The HicB-like antitoxin domain protein from Bacillota poses a mixed chemical problem: its site sets oily side chains among charged and polar ones, across helices, a loop and a short strand. Here an antibody Fv is varied against that surface. The binding effects and structures described, however plausible, are only computed predictions.

Target sequence: MKYNYYVEIIDINGHDRFIFRLPKELKVVEIFLNSDIQSEEIANRVLDYCTKVQNGMLEEDIINGNNCRVSIKPDYVQIQDRYAEDNDIVTIETSELMLLIDAFVLEKKKFIASNSAKK

Starting antibody: VH: QVQLVQSGAEVKKPGSSVKVSCKASGGTFNDYAYSWVRQAPGQGLEYLGYIVPKSGKTNYNEKFKGRVTITADKSTSTAYMELSSLRSEDTAVYYCARYVYLRDDTYNAFDVWGQGTMVTVSS VL: DVVMTQSPLSLPVTLGQPASISCRSSQSELPLPLRLYLNWFQQRPGQSPRRLIYKASNRASGVPDRFSGSGSGTDFTLKISRVEAEDVGVYYCMQAFKLPFTFGQGTKLEIK

Here is the predicted structure of the unmutated complex.
């Protein structure tokens, strides 16, 4: 994995919140993961689209999530936060995004399991 | 209800070519990929390649580099596989198989197989 | 190429007894959930293959419920809870994760 990440857990009004953090240059990717990858099922759909684009079964594909517009190419993914005023588009290697999605899902599962154990 | 019907058995000489057809019936031809898989006598299954008729995109197993050509005719709902420069080692049953790749289904599976076409390569 | 390794390659079973077939992938890189691309096929003597299981654990339409699939990561299993005479044949796993698609060597199931 080329990009470092860390998990931040913030207490807001007695409730722990999971935040997946990336380097500053990948802020739009961070927003995409935290806001648009809402379940393992959604993560698997994005991973499947990436795989099929890489395999040539699908043409380049565009996915719209809650916050982001995602353009998937075999080698690179372009991600735009649709609510950002500057229309920044961040480009990340397709394979590296797939690794980050997997890491996000794994860390989120750890958080959910840990949070349930405190009950 | 979906069927894949292949052309009949063929006997070929080394160095020649063979073209096997696979006609799809009872379904929507353009919504699937069509793959070719072979099985030498007493041996396992080996992937040759596929075509996506909707886009015309193909993939070939590099092992058969330059010898396999896969095509599709949308008007007849028929996929074809041509293998050139035949050798005795190419003696096998050749199967076509329909591959489900549609985005929301995520089957990633061969759901229907043809009956197979025996290709015998002998001097 | 991704190598799929089946075990055992020959599986003699007494009628009514369970059978279990292992399939292991040489694919070591994640994050791809290989289970979404893991298929099982049955080939009866003299017939073309037919689908049994897709996405590692989903039975195809018309497949009896005595067949079940499981597994994750790189290790997958096909189970038959009670083997019947019609189950004789060769069973293949296949990965549709990376091109070229690859099959296991096959497991020949026979009645003792």
């Amino acid at each position: 994995m080329k990009y470092n990440y860390y998990v931040e857990i913030i207490d807001i009004n007695g409730h722990d919140r999971f935040i997946f953090r990336l380097p500053k240059e990948l802020k739009v990717v961070e927003i995409f993961l935290n806001s648009d990858i809402q379940s393992e099922e959604i993560a698997n759909r994005v991973l499947d689209y990436c795989t099929k684009v890489q395999n040539g079964m699908l043409e380049e594909d565009i996915i719209n999530g809650n916050n982001c517009r995602v353009s998937i190419k075999p080698d690179y993914v372009q991600i735009q936060d649709r609510y950002a005023e500057d229309n920044d588009i961040v480009t990340i290697e397709t394979s590296e995004l797939m690794l980050l999605i997997d890491a996000f899902v794994l860390e989120k599962k750890k958080f959910i399991a840990s949070n349930s154990a405190k009950k | 209800q979906v069927q894949l019907v292949q052309s009949g058995a063929e006997v070929k000489k080394p160095g020649s070519s063979v073209k096997v057809s696979c006609k799809a019936s009872g379904g929507t031809f353009n919504d699937y990929a069509y793959s070719w898989v072979r099985q030498a006598p007493g041996q396992g299954l080996e992937y040759l390649g596929y075509i996506v008729p909707k886009s015309g995109k193909t993939n070939y197993n590099e092992k058969f580099k330059g010898r396999v050509t896969i095509t599709a005719d949308k008007s007849t709902s028929t996929a074809y596989m041509e293998l050139s420069s035949l050798r005795s080692e190419d003696t096998a049953v050749y199967y076509c198989a329909r591959y489900v790749y549609l985005r929301d289904d995520t089957y990633n599976a061969f759901d229907v197989w043809g009956q197979g076409t025996m290709v015998t390569v002998s001097s | 190429d991704v190598v799929m390794t089946q075990s055992p390659l020959s599986l003699p079973v007494t009628l009514g007894q369970p059978a279990s077939i292992s399939c292991r992938s040489s694919q070591s890189e994640l994050p791809l959930p290989l289970r979404l691309y893991l298929n099982w096929f049955q080939q009866r003597p003299g017939q073309s293959p037919r689908r049994l299981i897709y996405k590692a654990s989903n039975r195809a339409s018309g497949v009896p419920d005595r067949f079940s699939g499981s597994g994750s990561g790189t290790d997958f299993t096909l189970k038959i809870s009670r083997v019947e005479a019609e189950d004789v044949g060769v069973y293949y796993c296949m990965q549709a994760f990376k091109l070229p698609f690859t099959f296991g060597q096959g497991t020949k199931l026979e009645i003792k």

Numbering is sequential along each chain. Antibody residues are marked heavy or light, and unmarked residues are the target's. Each mutant is made from and compared with the incumbent, the best design so far, and only improvements carry forward.

## Mutant 1

Problem: How would Y to E at light position 37 change predicted engagement?

Solution: It weakens greatly. Light Y37 hydrogen-bonds to D48, and a carboxylate there probably repels that acid, though the mutant cannot be placed reliably.

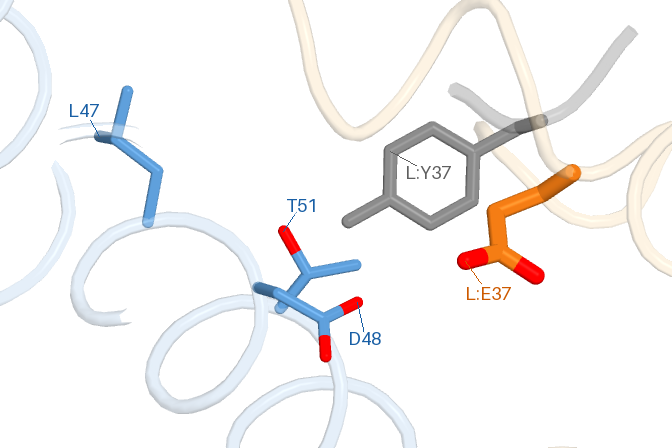
Light Y to E at position 37 near L47, D48 and T51, with the old side chain gray, the new orange and target residues blue. The close-ups each come from a single predicted structure, whose polar contacts are dashed; the discussion ignores those that don't recur across predictions.

## Mutant 2

Problem: Is predicted binding better after D to I at heavy position 104 and R to G at light 35?

Solution: No, far worse. Heavy D104 only grazes Y49, as light R35 does N44. These faint contacts do not explain the loss, and the mutant's placement is uncertain.

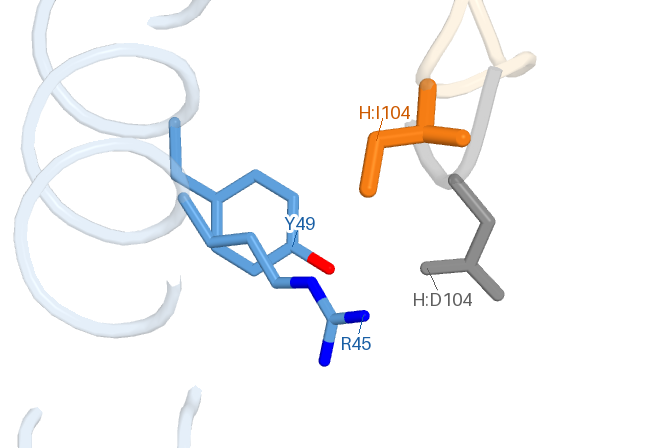
Heavy D to I at position 104, overlaid on the incumbent's pose near R45 and Y49.

## Mutant 3

Problem: What is expected of binding after N to V at heavy position 108 and L to K at light 99?

Solution: Decline, a large one. Valine cannot reproduce heavy N108's hydrogen bond to K52, and light L99's contact with N55 may also change. No dependable pose emerges, and neither mutation is isolated.

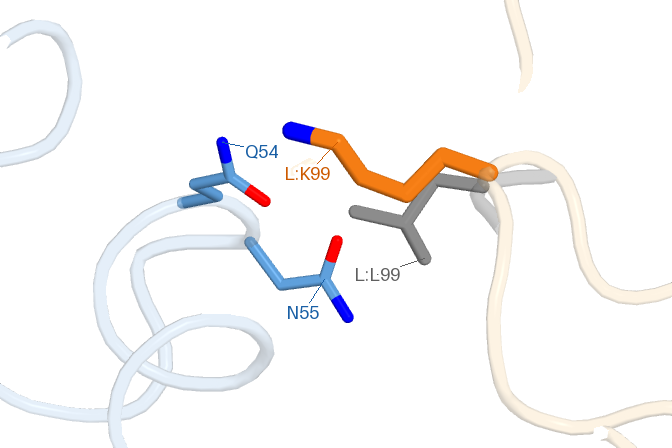
Light L to K at position 99, overlaid on the incumbent's pose near Q54 and N55.

## Mutant 4

Problem: How would R to I at heavy position 103 and Y to H at light 37 change modelled engagement?

Solution: It weakens. Heavy R103 lies against Y49 and light Y37 bonds to D48. The shorter replacements may not reach, but their arrangement is unresolved.

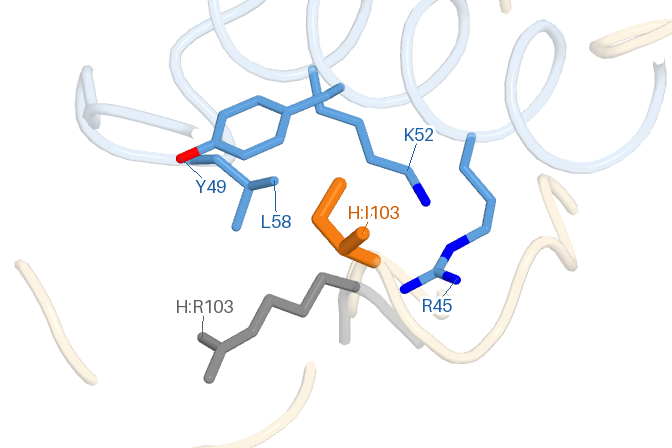
Heavy R to I at position 103 near Y49 and L58.

## Mutant 5

Problem: Is predicted binding better after R to Y at heavy position 103?

Solution: No, worse. The pose is uncertain, but a rigid ring may substitute poorly for the flexible, positive side chain against Y49.

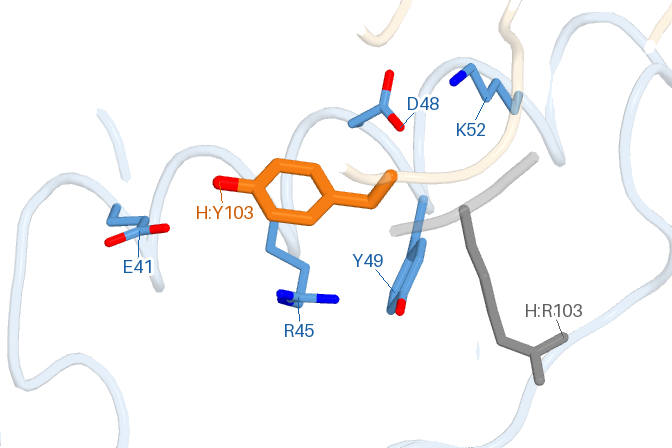
Heavy R to Y at position 103 near R45 and Y49.

## Mutant 6

Problem: What word describes the computed effect of R to W at heavy position 103?

Solution: Decline, and steep. The contact with Y49 gives way to no clear pose, suggesting that aromatic bulk cannot replace reach and charge.

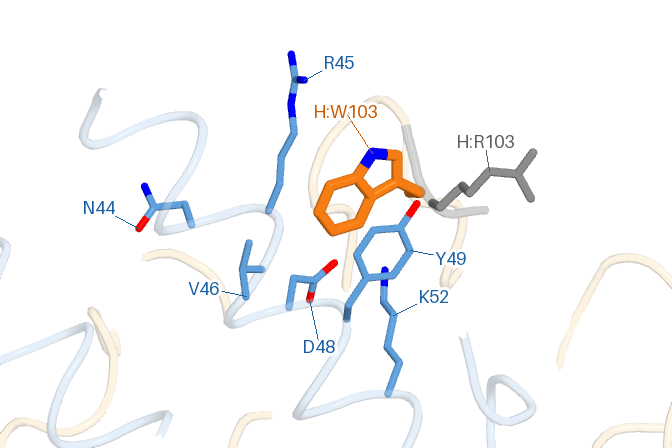
Heavy R to W at position 103 near R45, D48 and Y49.

## Mutant 7

Problem: How would Y to D at heavy position 99 and P to G at light 31 change predicted engagement?

Solution: It weakens greatly. Heavy Y99 rests on M57 and light P31 on M98. Both mutations remove nonpolar surface that presumably suits methionine, and no reliable complex results.

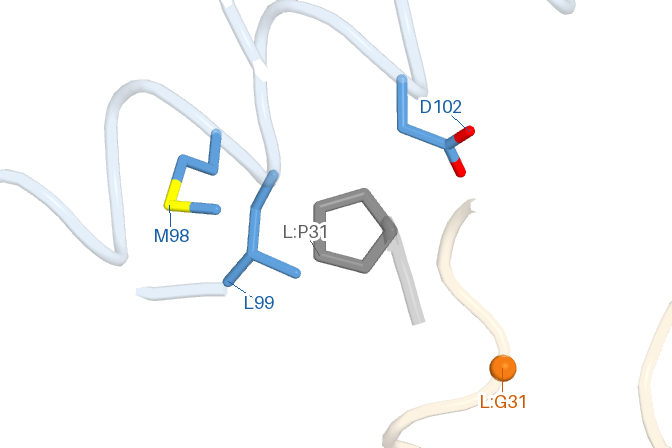
Light P to G at position 31, overlaid on the incumbent's pose near M98, L99 and D102.

## Mutant 8

Problem: Is modelled binding better after V to S at heavy position 100 and Y to T at heavy 101?

Solution: Better, yes, and both carry forward. Heavy T101 keeps tyrosine's contact with M57 but gives up L58 and a backbone hydrogen bond to K52. The pose shifts, and heavy S100, where valine made no steady contact, forms a backbone bond to K52, as do heavy L102 and D105. Smaller side chains may let this loop resettle, despite lost hydrogen bonds from heavy N108 and light Y37.

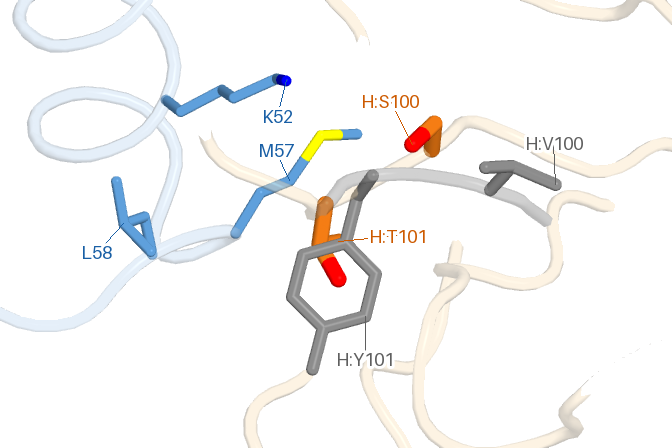
Heavy V to S at position 100 and Y to T at 101 near K52, M57 and L58.

## Mutant 9

Problem: What is the predicted consequence of P to T at light position 33?

Solution: Improvement, a large one, making a new incumbent. Proline sits against D102, whereas threonine only brushes it, L47, T51 and M98. The benefit may come from freeing the backbone: light E29 now meets L99 and light L30 meets M98, while some heavy contacts rearrange.

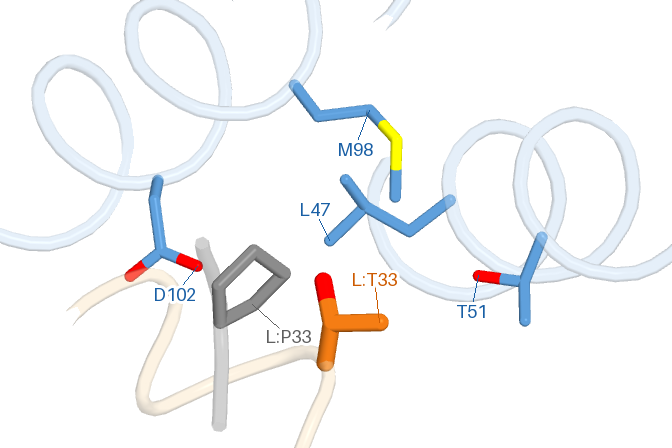
Light P to T at position 33 near L47, T51, M98 and D102.

## Mutant 10

Problem: How would L to K at light position 99 change computed engagement?

Solution: It stays about the same, so leucine remains. Both rest against N55, lysine perhaps using its hydrocarbon stem.

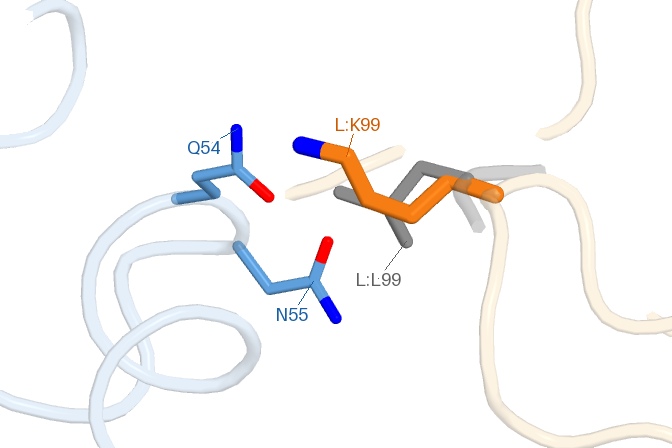
Light L to K at position 99 near Q54 and N55.

## Mutant 11

Problem: Is predicted binding better after L to D at light position 99 and F to D at light 101?

Solution: No, far worse. Their respective contacts with N55 and M57 disappear. Aspartate is probably too short and polar to cover this patch.

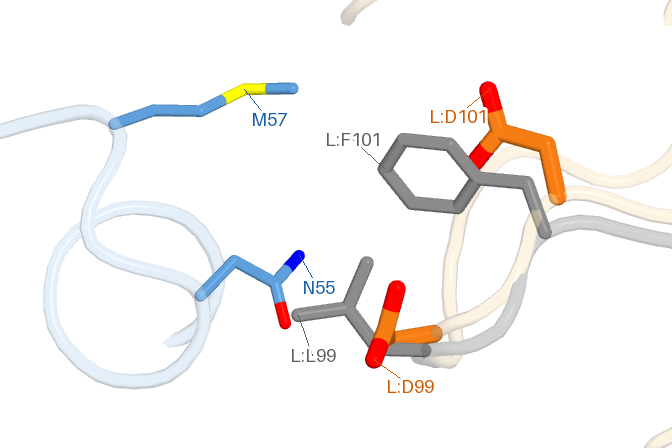
Light L to D at position 99 and F to D at 101 near N55 and M57.

## Mutant 12

Problem: What word describes the expected effect of T to E at heavy position 101 and T to L at light 33?

Solution: Decline. Light L33 firms up threonine's faint contacts with L47 and D102, but heavy E101 leaves M57 and only skims K52. Heavy R103 also slips off Y49 and D61. Either mutation could be responsible.

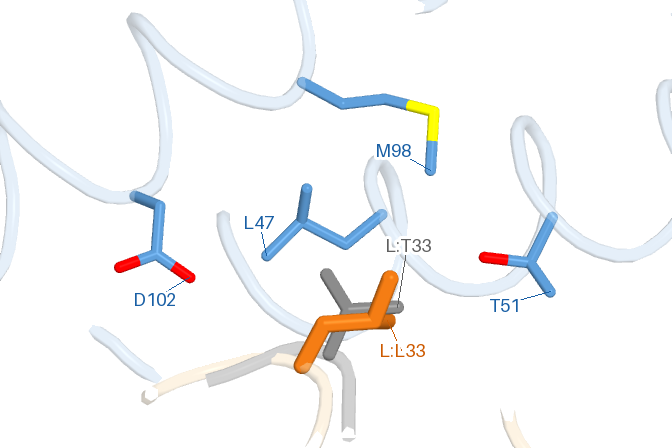
Light T to L at position 33 near L47 and D102.

## Mutant 13

Problem: How would Y to E at light position 37 and F to L at light 97 change predicted engagement?

Solution: It weakens greatly. Light Y37 again bonds to D48 in this incumbent, and glutamate instead brings like charges together. Light F97 covers T51 and M98 and makes a backbone bond to N55, while leucine merely grazes T51 and N55. Repulsion would also fit the first mutant.

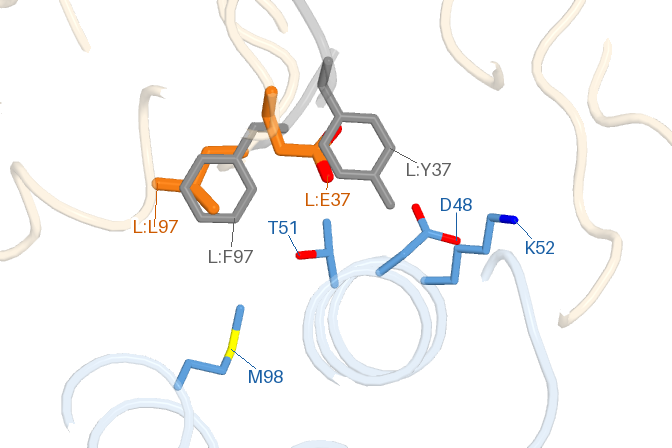
Light Y to E at position 37 and F to L at 97 near D48, T51 and M98.

## Mutant 14

Problem: Is modelled binding better after D to I at heavy position 105 and L to Y at light 32?

Solution: Better, yes, and both carry forward. Light Y32 retains leucine's contacts with L47, D102 and V105, reaches L106, and hydrogen-bonds to E40 and N44. A hydroxyl-tipped ring seems suited to this mixed surface. Heavy I105 turns a glancing contact with K52 into a backbone hydrogen bond, so either mutation may contribute.

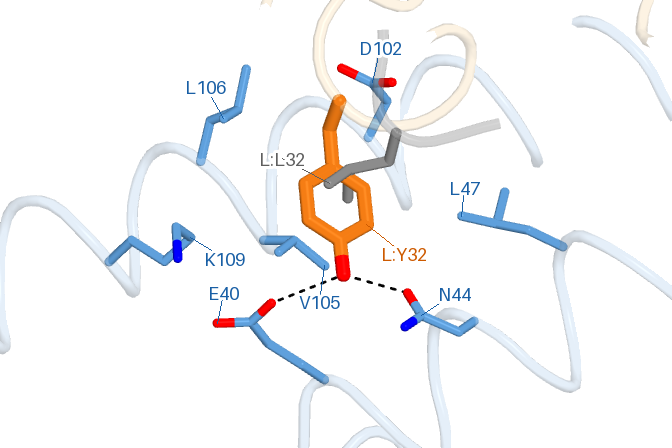
Light L to Y at position 32 near E40, N44, L47 and L106.

## Mutant 15

Problem: What is the predicted effect of R to K at heavy position 103?

Solution: None, roughly, so arginine stays. Lysine preserves the incumbent's contacts with Y49 and L58 and its salt bridge to D61, suggesting that either long cation serves.

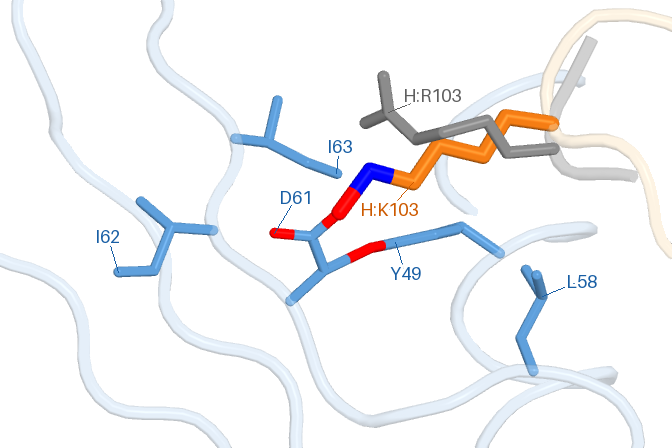
Heavy R to K at position 103 near Y49, L58 and D61.

## Mutant 16

Problem: How would T to E at light position 33 and L to I at light 36 change computed engagement?

Solution: It weakens greatly. Light T33 by now leans on L47 and hydrogen-bonds to D102 through both side chain and backbone. Glutamate keeps only the backbone bond among these and lies against acidic D102, a likely penalty. Light I36 keeps N44 and adds L47, but its effect is not isolated.

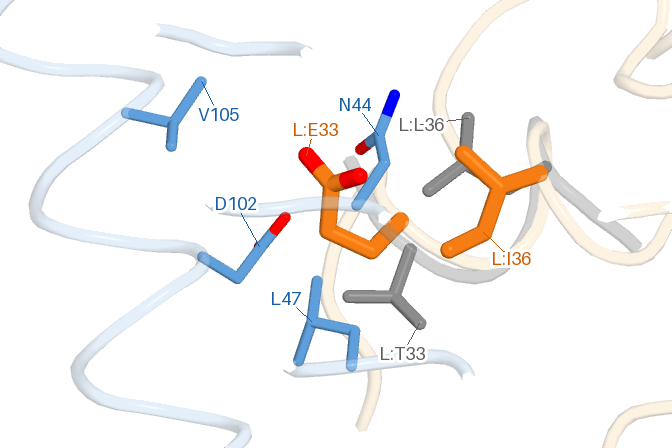
Light T to E at position 33 and L to I at 36 near N44, L47 and D102.

## The overall picture

The best design is mutant 14, predicted to bind far better than the start: VH: QVQLVQSGAEVKKPGSSVKVSCKASGGTFNDYAYSWVRQAPGQGLEYLGYIVPKSGKTNYNEKFKGRVTITADKSTSTAYMELSSLRSEDTAVYYCARYSTLRDITYNAFDVWGQGTMVTVSS VL: DVVMTQSPLSLPVTLGQPASISCRSSQSELPYTLRLYLNWFQQRPGQSPRRLIYKASNRASGVPDRFSGSGSGTDFTLKISRVEAEDVGVYYCMQAFKLPFTFGQGTKLEIK

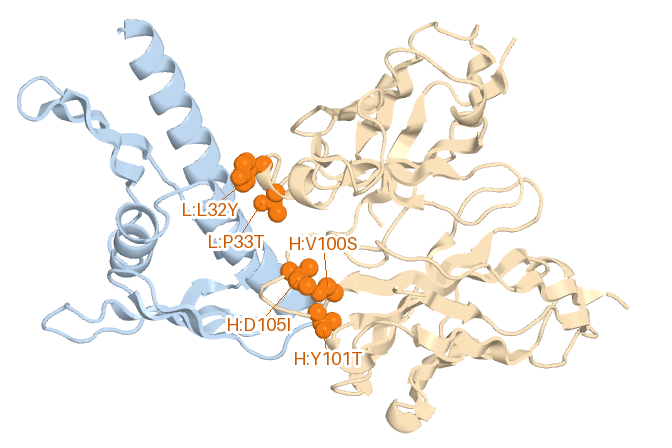
The final complex, target pale blue and antibody pale orange, with side chains changed from the start as orange spheres.

The predictions favor uncharged cover for M57, supplied by heavy Y50, Y99 and T101 and light F101. They favor small residues at heavy 100 and 101 as a pair, backbone bonds to K52 from heavy L102 and I105, and R or K at heavy 103 beside Y49 and D61. Along the helices, they favor hydrogen-bonding tyrosines at light 32 and 37, threonine over proline at light 33, and retaining light F97.

They disfavor aromatic replacements at heavy 103 and an acid facing D48. Acids near D102 or M57 also look best avoided, though that evidence comes only from paired mutations.